User: The target is a PepSY domain-containing protein from Methylobacteriaceae: MRLTTTLLALTLIAGSSLAARADEKLPPDQQAKVEAMLKQEGFTKWKEIELDDGMIEVDDAIDASGKQFDLKLDPKTLAIVKRKAE

The starting binder is a nanobody: EVQLVESGGGLVQPGGSLTLSCAASGFAFSDYYLAWYRQAPGKKRELVAGITSRGRTTYMDSVKGRFTISRDNAKNSVYLQMNSLRAEDTAVYYCAALESTDDGKEYWGQGTLVTVSS

A model of the two together, with the target as the first chain:
Amino acid sequence: MRLTTTLLALTLIAGSSLAARADEKLPPDQQAKVEAMLKQEGFTKWKEIELDDGMIEVDDAIDASGKQFDLKLDPKTLAIVKRKAE
Amino acid sequence: EVQLVESGGGLVQPGGSLTLSCAASGFAFSDYYLAWYRQAPGKKRELVAGITSRGRTTYMDSVKGRFTISRDNAKNSVYLQMNSLRAEDTAVYYCAALESTDDGKEYWGQGTLVTVSS
């Protein structure tokens, strides 16, 4: 199992993974709430967070056991409504 | 075979009401997040309303106070009550069921057309 580079959340990623879906970024306050929820749910890192079809999508979220998931979240409640192991 | 079947779409005047229904066969809704999406011509598909397995609801801002999502797990159905309809609500409405387990299952209906026109 190869661990991808630990991203320093929020601070220096401006020119990296976010560019893949530039027109679908979350507002900063919503971004912060999602990141807090992910940490509370036990995820230690993730690649990108975006809005698609009105749902929040989190790519490559890695939990404490090292398992990787793609997640869909309800945009208001932030409930994980779908997770797909990768 | 797993299916979601929407019904209840149609033509309605502004200010009118419709109830959309979605029934599942081949699986039980009880552990699923249920949602209604819509797509108007030339627009991106958007989440209209969602309801968690525990019954917490979410609405897009433009429909809040006018639309109500509900679920009836015993009938394996989800509903969207649409009141005070406006021309902007014209779209094909899709029901979806999303599973939060590691499987990540996602089921979609075929859509039902709602037209709001005077």
């Amino acid at each position: 199992m190869r661990l991808t580079t630990t991203l320093l959340a929020l601070t220096l990623i401006a020119g990296s993974s976010l560019a893949a879906r530039a027109d679908e970024k979350l507002p900063p306050d919503q971004q912060a709430k999602v990141e807090a929820m992910l940490k509370q749910e036990g995820f230690t890192k993730w690649k990108e967070i975006e809005l698609d079809d009105g749902m929040i999508e989190v790519d490559d979220a890695i939990d404490a056991s090292g398992k990787q998931f793609d997640l869909k979240l309800d945009p208001k409640t932030l409930a994980i409504v779908k997770r797909k192991a990768e | 075979e797993v299916q979601l079947v929407e019904s209840g779409g149609g033509l309605v005047q502004p200010g009118g009401s419709l109830t959309l229904s979605c029934a599942a066969s081949g699986f039980a809704f009880s552990d699923y997040y249920l949602a209604w999406y819509r797509q108007a011509p030339g627009k991106k598909r958007e989440l209209v309303a969602g309801i968690t397995s525990r019954g917490r609801t979410t609405y897009m801002d433009s429909v809040k106070g006018r639309f109500t999502i509900s679920r009836d797990n015993a009938k394996n159905s989800v509903y969207l009550q649409m009141n005070s309809l406006r021309a902007e609500d014209t779209a094909v409405y899709y029901c979806a069921a999303l599973e939060s387990t590691d499987d990540g299952k996602e089921y979609w209906g075929q859509g039902t057309l709602v037209t709001v026109s005077s």

Where do they meet?

Advisor: The site is mostly strands, including target Met55, Lys72, Asp74 and Val81 to Arg83, plus neighbouring loops. Binder Tyr33 in CDR1 and Thr58 in CDR2 hydrogen-bond to target Asp74, CDR3 lies along target Val81 to Arg83, and the framework meets target Asp53. Numbering is sequential along each chain, with no antibody scheme. All structures and outcomes here come from computation rather than measurement.

User: Is the binder with Arg56 to Asn, Ser100 to Val and Asp102 to Trp better, worse or the same?

Advisor: Worse, by prediction. Originally, binder Arg56 rests on target Thr77, while in CDR3 Ser100 meets target Val81 and Arg83, and Asp102 meets target Phe69. The variant has no reliable pose, so its contacts cannot explain the loss. The start remains the incumbent, the best design so far.

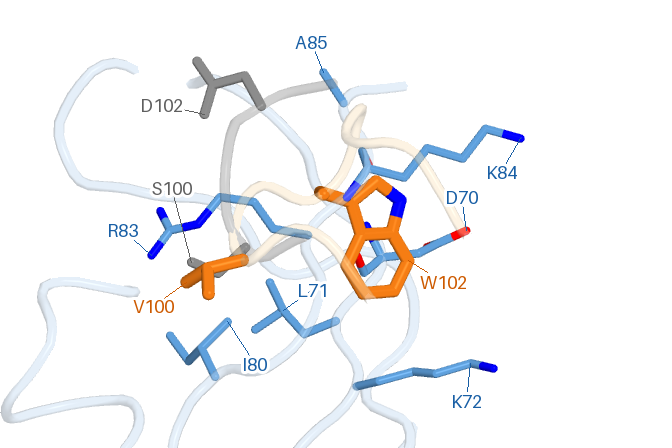
Asp102 to Trp and Ser100 to Val on the earlier pose near target Arg83, with old side chains gray, new ones orange and target residues blue. The close-ups each come from a single predicted structure, whose polar contacts are dashed; the discussion ignores those that don't recur across predictions.

User: Is Tyr33 to Phe, with Glu99 to Thr and Ser100 to Gln, an upgrade?

Advisor: No, a predicted downgrade. Binder Tyr33 lies against target Met55 and Val81 while hydrogen-bonding to target Asp74. Phe keeps the ring without the hydroxyl, a plausible cost, though the new pose is uncertain and CDR3 also changes.

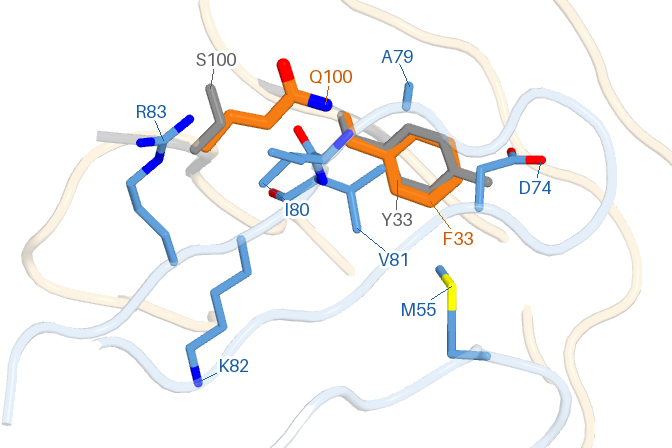
Ser100 to Gln and Tyr33 to Phe, overlaid near target Met55, Asp74 and Val81.

User: Does Glu99 to Tyr with Ser100 to Thr bind less well?

Advisor: Yes, it is expected to. Binder Glu99 only grazes target Val81 to Arg83, whereas binder Ser100 has a backbone hydrogen bond there. An added ring or a branched side chain might disturb the loop, but no dependable pose shows how.

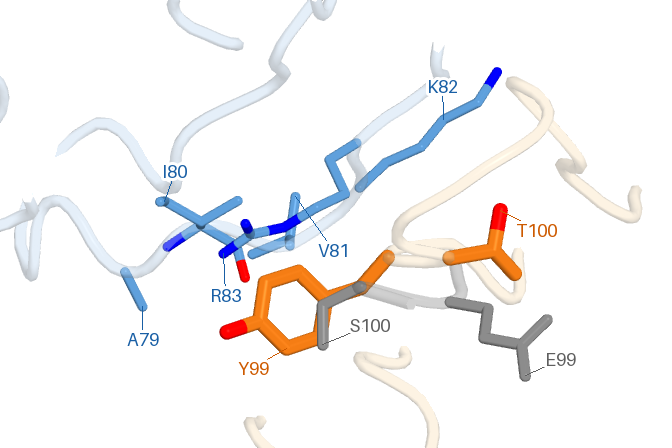
Ser100 to Thr and Glu99 to Tyr, overlaid near target Ala79 to Arg83.

User: Is a design with Ser53 to Thr, Leu98 to Phe and Ser100 to Asp worse?

Advisor: Yes, it is predicted to be worse. Binder Ser53 in CDR2 has no stable contact, while Leu98 and Ser100 in CDR3 both touch target Val81. A charge beside that valine may be costly, but the variant cannot be placed reliably and no substitution is isolated.

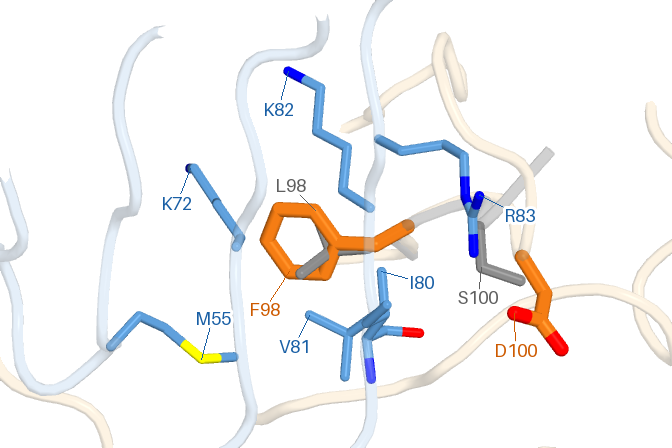
Ser100 to Asp and Leu98 to Phe, overlaid near target Met55 and Val81.

User: Characterise the effect of Tyr33 to Val with Glu106 to Gln.

Advisor: Unfavourable: predicted binding suffers. Binder Glu106 in CDR3 forms salt bridges with target Lys72 and Lys82, which neutral Gln cannot do. Val gives up tyrosine's ring and hydroxyl. With the pose unresolved, either loss could matter.

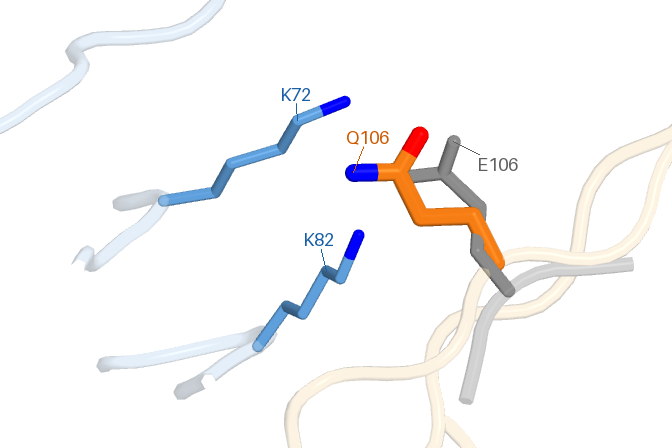
Glu106 to Gln, overlaid near target Lys72 and Lys82.

User: Is Ser100 to Asn with Thr101 to Ser better, worse or the same?

Advisor: Better, by prediction. Like serine, binder Asn100 touches target Val81 and hydrogen-bonds to target Arg83, but it also packs against target Ile80 and bonds to its backbone. Binder position 101 only skims target Arg83 before and after. The amide's longer polar reach may explain the gain, though it is not tested alone. Both substitutions enter the incumbent.

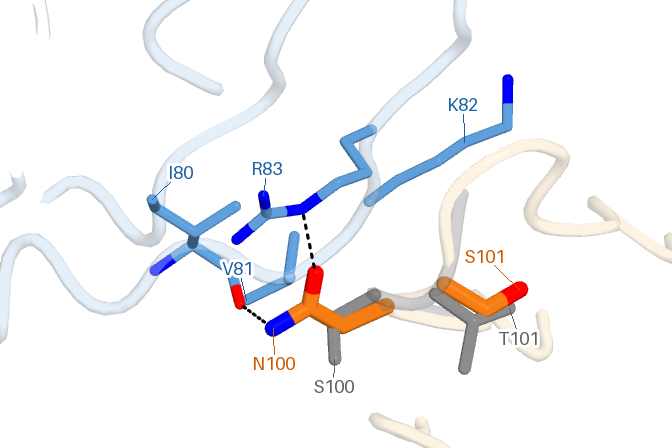
Ser100 to Asn and Thr101 to Ser beside target Ile80 to Arg83.

User: Is Tyr33 to Ile with Tyr59 to Gln an upgrade on that incumbent?

Advisor: No, a large predicted downgrade. Binder Tyr59 in CDR2 hardly reaches target Lys76, so suspicion falls more on Ile33, which is hydrophobic but cannot replace the hydrogen bond to target Asp74. No trustworthy pose confirms this.

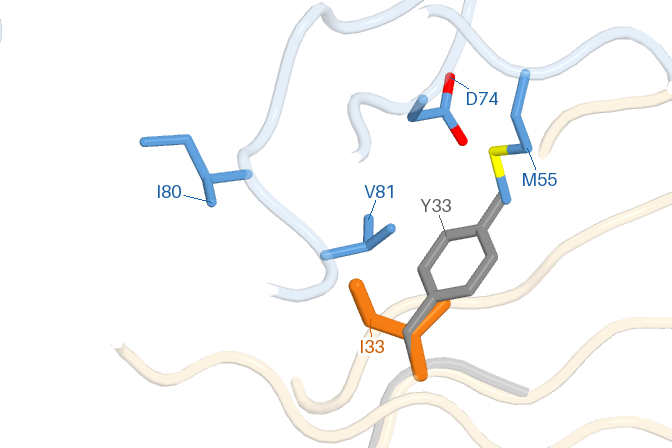
Tyr33 to Ile, overlaid near target Met55, Asp74 and Val81.

User: Does Arg54 to Asp with Asn100 to Pro bind less well?

Advisor: No, about as well in the model. Binder position 54 in CDR2 has no lasting contact either way. Binder Pro100 loses target Ile80 but touches target Val81 and has a backbone hydrogen bond with target Arg83. Proline's rigidity or the charge reversal might offset the loss. The incumbent stays.

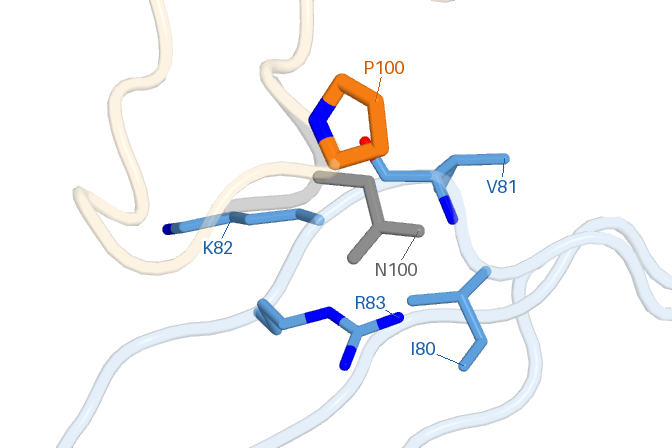
Asn100 to Pro beside target Ile80 to Arg83, with the old binder overlaid.

User: Is Thr58 to Arg with Asp102 to Ala worse?

Advisor: Yes, far worse by prediction. Binder Thr58 fits against target Asp74, Pro75 and Lys76, bonding to the aspartate, and a long, positive Arg may crowd that spot. Binder Asp102 pairs backbones with target Ala85, which Ala could in principle preserve, but the variant's placement is uncertain.

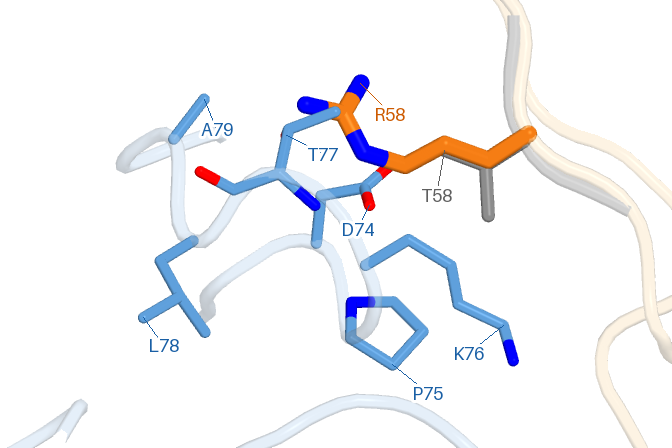
Thr58 to Arg, overlaid near target Asp74, Pro75 and Lys76.

User: Characterise Leu98 to Asn with Glu106 to Trp.

Advisor: Strongly unfavourable for predicted binding. Binder Leu98 covers target Val81 and Lys82, and binder Glu106 pairs with target Lys72 and Lys82. No convincing pose emerges, perhaps because hydrophobic packing and a complementary charge disappear together.

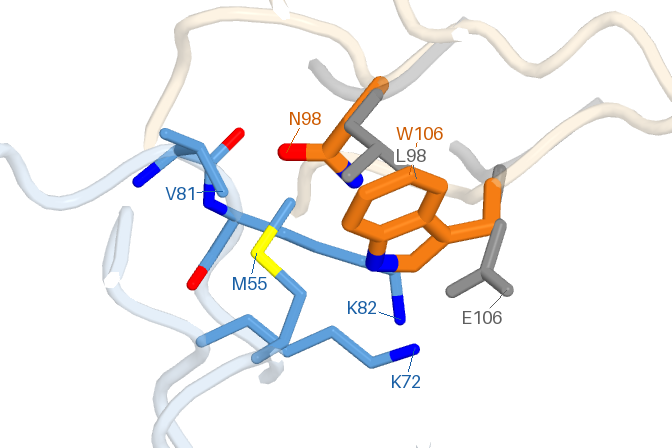
Glu106 to Trp and Leu98 to Asn, overlaid near target Lys72, Val81 and Lys82.

User: Is Tyr33 to Arg with Glu99 to Asp better, worse or the same?

Advisor: Far worse, as computed. Arg could in principle pair with target Asp74, but it brings charge where tyrosine's ring meets hydrophobic target Met55 and Val81. That seems likelier to hurt than shortening the binder's peripheral Glu99, although the new contacts are unknown.

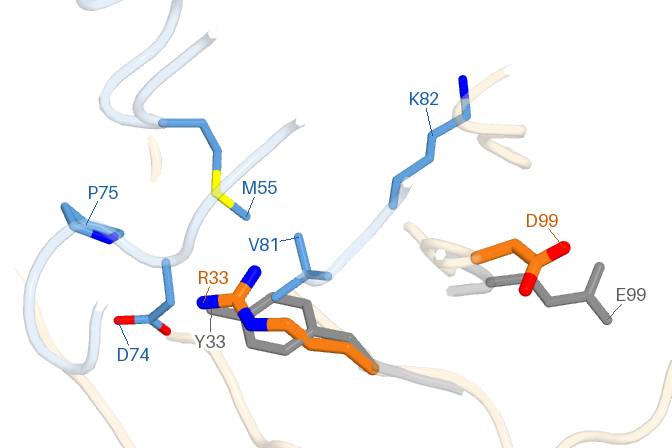
Tyr33 to Arg and Glu99 to Asp, overlaid near target Met55, Asp74 and Val81.

User: Is Asp103 to Pro with Gly104 to His an upgrade?

Advisor: No, a predicted downgrade. In the incumbent's CDR3, Asp103 brushes target Arg83 and Ala85, and Gly104 pairs backbones with target Arg83. The variant docks differently: its Pro103 meets target Pro27 and Gln30, while its His104 touches target Pro27 and hydrogen-bonds to target Asp29. The original pairing may need a flexible loop.

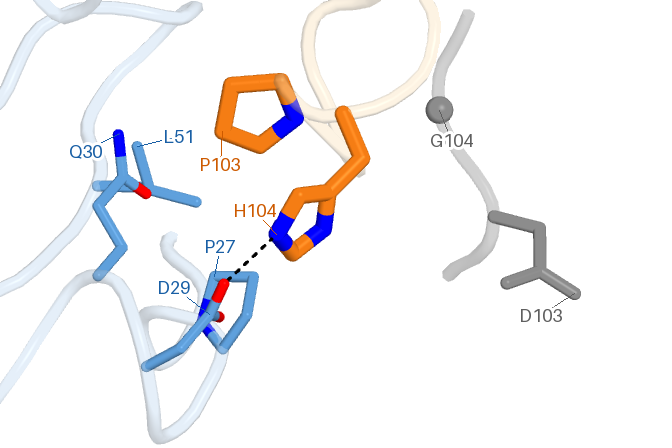
Asp103 to Pro and Gly104 to His in the new pose, near target Pro27, Asp29 and Gln30.

User: Does a design with Leu34 to Met, Leu98 to Phe and Lys105 to Asn bind less well?

Advisor: No, it is predicted to bind better. Binder Phe98 keeps leucine's contacts with target Val81 and Lys82 and also reaches target Met55 and Lys72. Binder position 34 in CDR1 still lacks a steady contact, and 105 in CDR3 still only grazes target Lys82. Binder Leu47 loses its backbone bond to target Asp53, and binder Glu106 its salt bridge to target Lys72.

The broader ring may outweigh those losses, though removing a positive charge near target lysines could also help. Phe98 appeared earlier in a losing design with Asp100, so its companions seem to matter. All three substitutions join the incumbent.

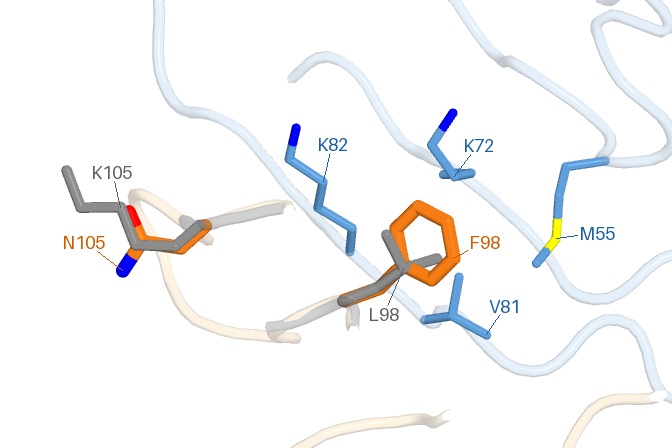
Leu98 to Phe and Lys105 to Asn near target Met55, Lys72, Val81 and Lys82.

User: Is Phe98 to Tyr with Asp102 to Gln and Glu106 to Lys worse?

Advisor: Yes, far worse in the prediction. The incumbent's Asp102 now forms a salt bridge with target Lys67, and its Glu106 with target Lys82. Neutralising one acid and reversing the other probably suits this basic surface poorly. Tyrosine's added hydroxyl cannot be judged separately, and the pose is unsettled.

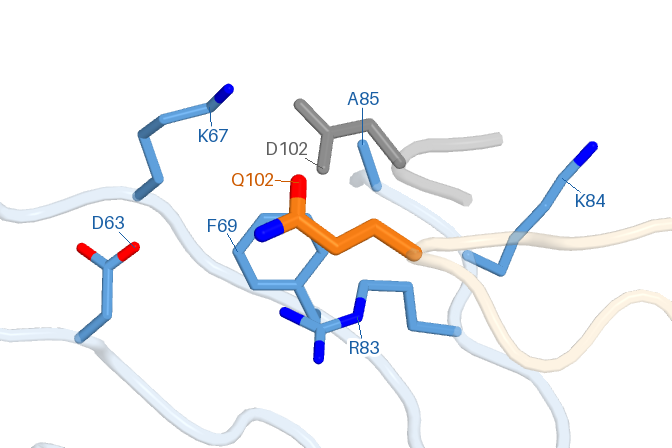
Asp102 to Gln, overlaid near target Lys67, Phe69 and Ala85.

User: Characterise Asn100 to Met with Ser101 to Gln.

Advisor: Very unfavourable: modelled binding drops sharply. Binder Asn100 hydrogen-bonds with target Ile80, Val81 and Arg83, partly through backbone, while binder Ser101 is marginal. Methionine has no amide to contribute, which may be why no reliable pose is found.

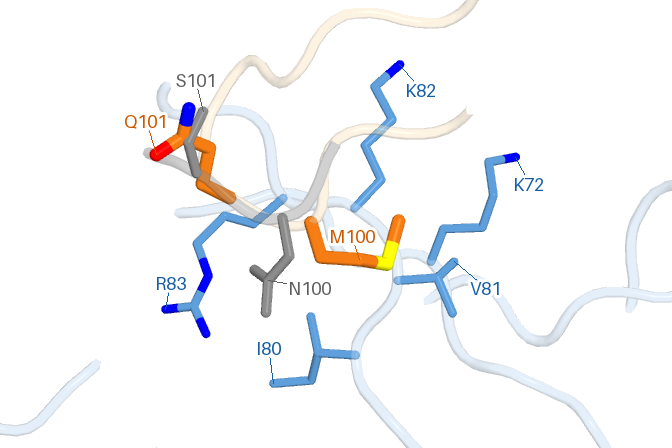
Asn100 to Met and Ser101 to Gln, overlaid near target Ile80 to Arg83.

User: Is Asn100 to Leu with Ser101 to Thr better, worse or the same?

Advisor: Far worse, by prediction. Thr101 merely restores the binder's starting residue, which points toward Leu100. Leucine is roughly asparagine's size but nonpolar, suggesting that filling the space beside target Ile80 is insufficient. Its own contacts remain undetermined.

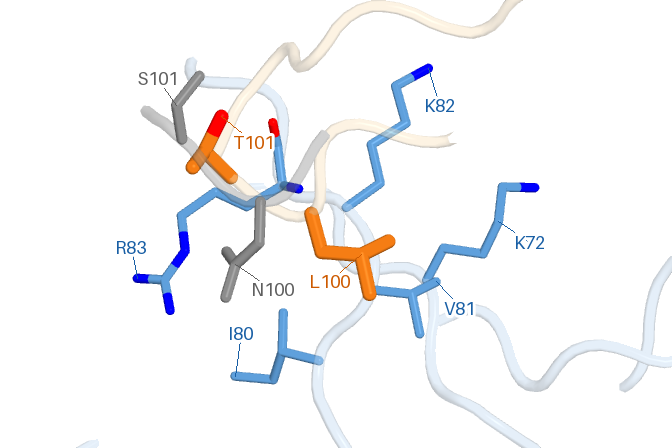
Asn100 to Leu and Ser101 to Thr, overlaid near target Ile80 to Arg83.

User: Is Asn100 to Asp with Asp102 to Arg and Gly104 to Leu an upgrade?

Advisor: No, a steep predicted downgrade. The binder's Asp100 side chain cannot donate a hydrogen bond to the target backbone, Arg102 puts a positive charge where an acid paired with target Lys67, and Leu104 adds bulk where glycine paired with target Arg83. Without a credible pose, any could be responsible.

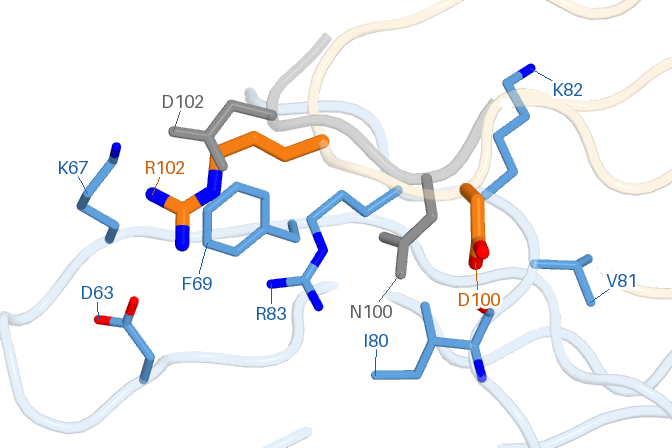
Asn100 to Asp and Asp102 to Arg, overlaid near target Lys67, Ile80 and Arg83.

User: Does Ser53 to Thr with Arg54 to Asp bind less well?

Advisor: No, it is expected to bind better. Neither CDR2 position holds a steady target contact before or after, so direct contacts do not explain it. Elsewhere, binder Leu47 regains its backbone bond with target Asp53, while binder Asp61 loses a salt bridge with target Lys76. A more negative binder may suit this lysine-rich site, though each substitution appeared earlier in a design that brought no gain. Both are carried forward.

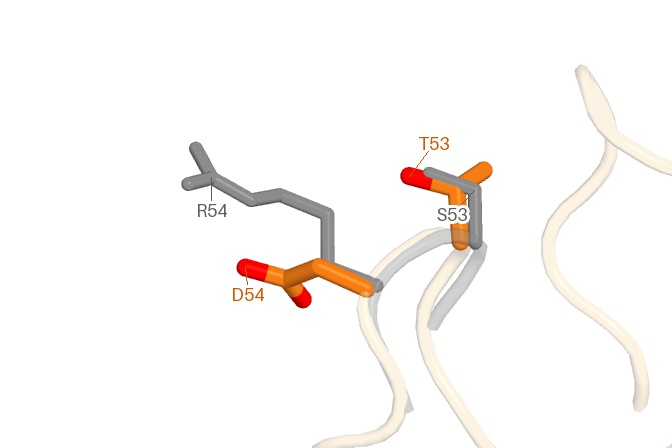
Ser53 to Thr and Arg54 to Asp, with no target residue close enough to draw.

User: Is Thr52 to Lys with Asn100 to Met and Glu106 to Gln worse?

Advisor: Yes, far worse as modelled. Binder Thr52 in CDR2 lightly touches target Thr77 and Ala79. Lys adds positive charge there, Met removes the amide beside target Ile80, and Gln forfeits the salt bridge to target Lys82. The pose is too uncertain to separate these effects.

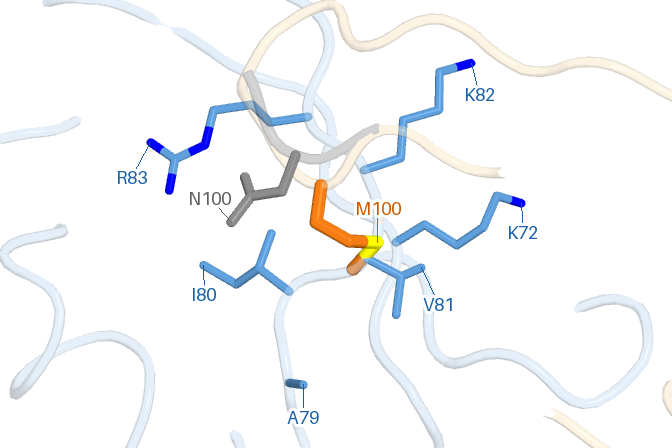
Asn100 to Met, overlaid near target Ile80, Val81 and Arg83.

User: Which design is best overall?

Advisor: The best is the incumbent carrying Leu34 to Met, Ser53 to Thr, Arg54 to Asp, Leu98 to Phe, Ser100 to Asn, Thr101 to Ser and Lys105 to Asn: EVQLVESGGGLVQPGGSLTLSCAASGFAFSDYYMAWYRQAPGKKRELVAGITTDGRTTYMDSVKGRFTISRDNAKNSVYLQMNSLRAEDTAVYYCAAFENSDDGNEYWGQGTLVTVSS

It is predicted to bind far better than the start, with moderate confidence in its interface.

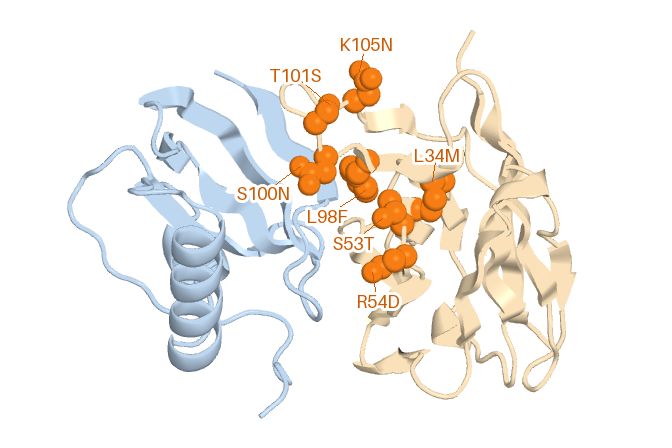
The final complex, with the target pale blue, the binder pale orange and substituted side chains as orange spheres.

User: What does this target want from a binder?

Advisor: The predictions favour aromatic rings over target Met55 and Val81, supplied by binder Tyr33 and Phe98, and hydroxyls for target Asp74, supplied by binder Tyr33 and Thr58. In the framework, Tyr37, Arg45 and Leu47 hold target Asp53 through packing, a salt bridge and a backbone bond respectively.

They also favour a CDR3 that hydrogen-bonds along target Ile80 to Ala85, with Asn at 100 and Gly at 104, although a design with Pro100 holds level. Binder acids Asp102, Asp103 and Glu106 pair with target Lys67, Lys84 and Lys82 respectively.

Because substitutions come in groups, these individual preferences are inferences. On that basis, the predictions argue against replacing binder Tyr33, putting bulk at 58 or 104, placing Met, Leu or Asp at 100, and neutralising or reversing the acids that face the target's lysines.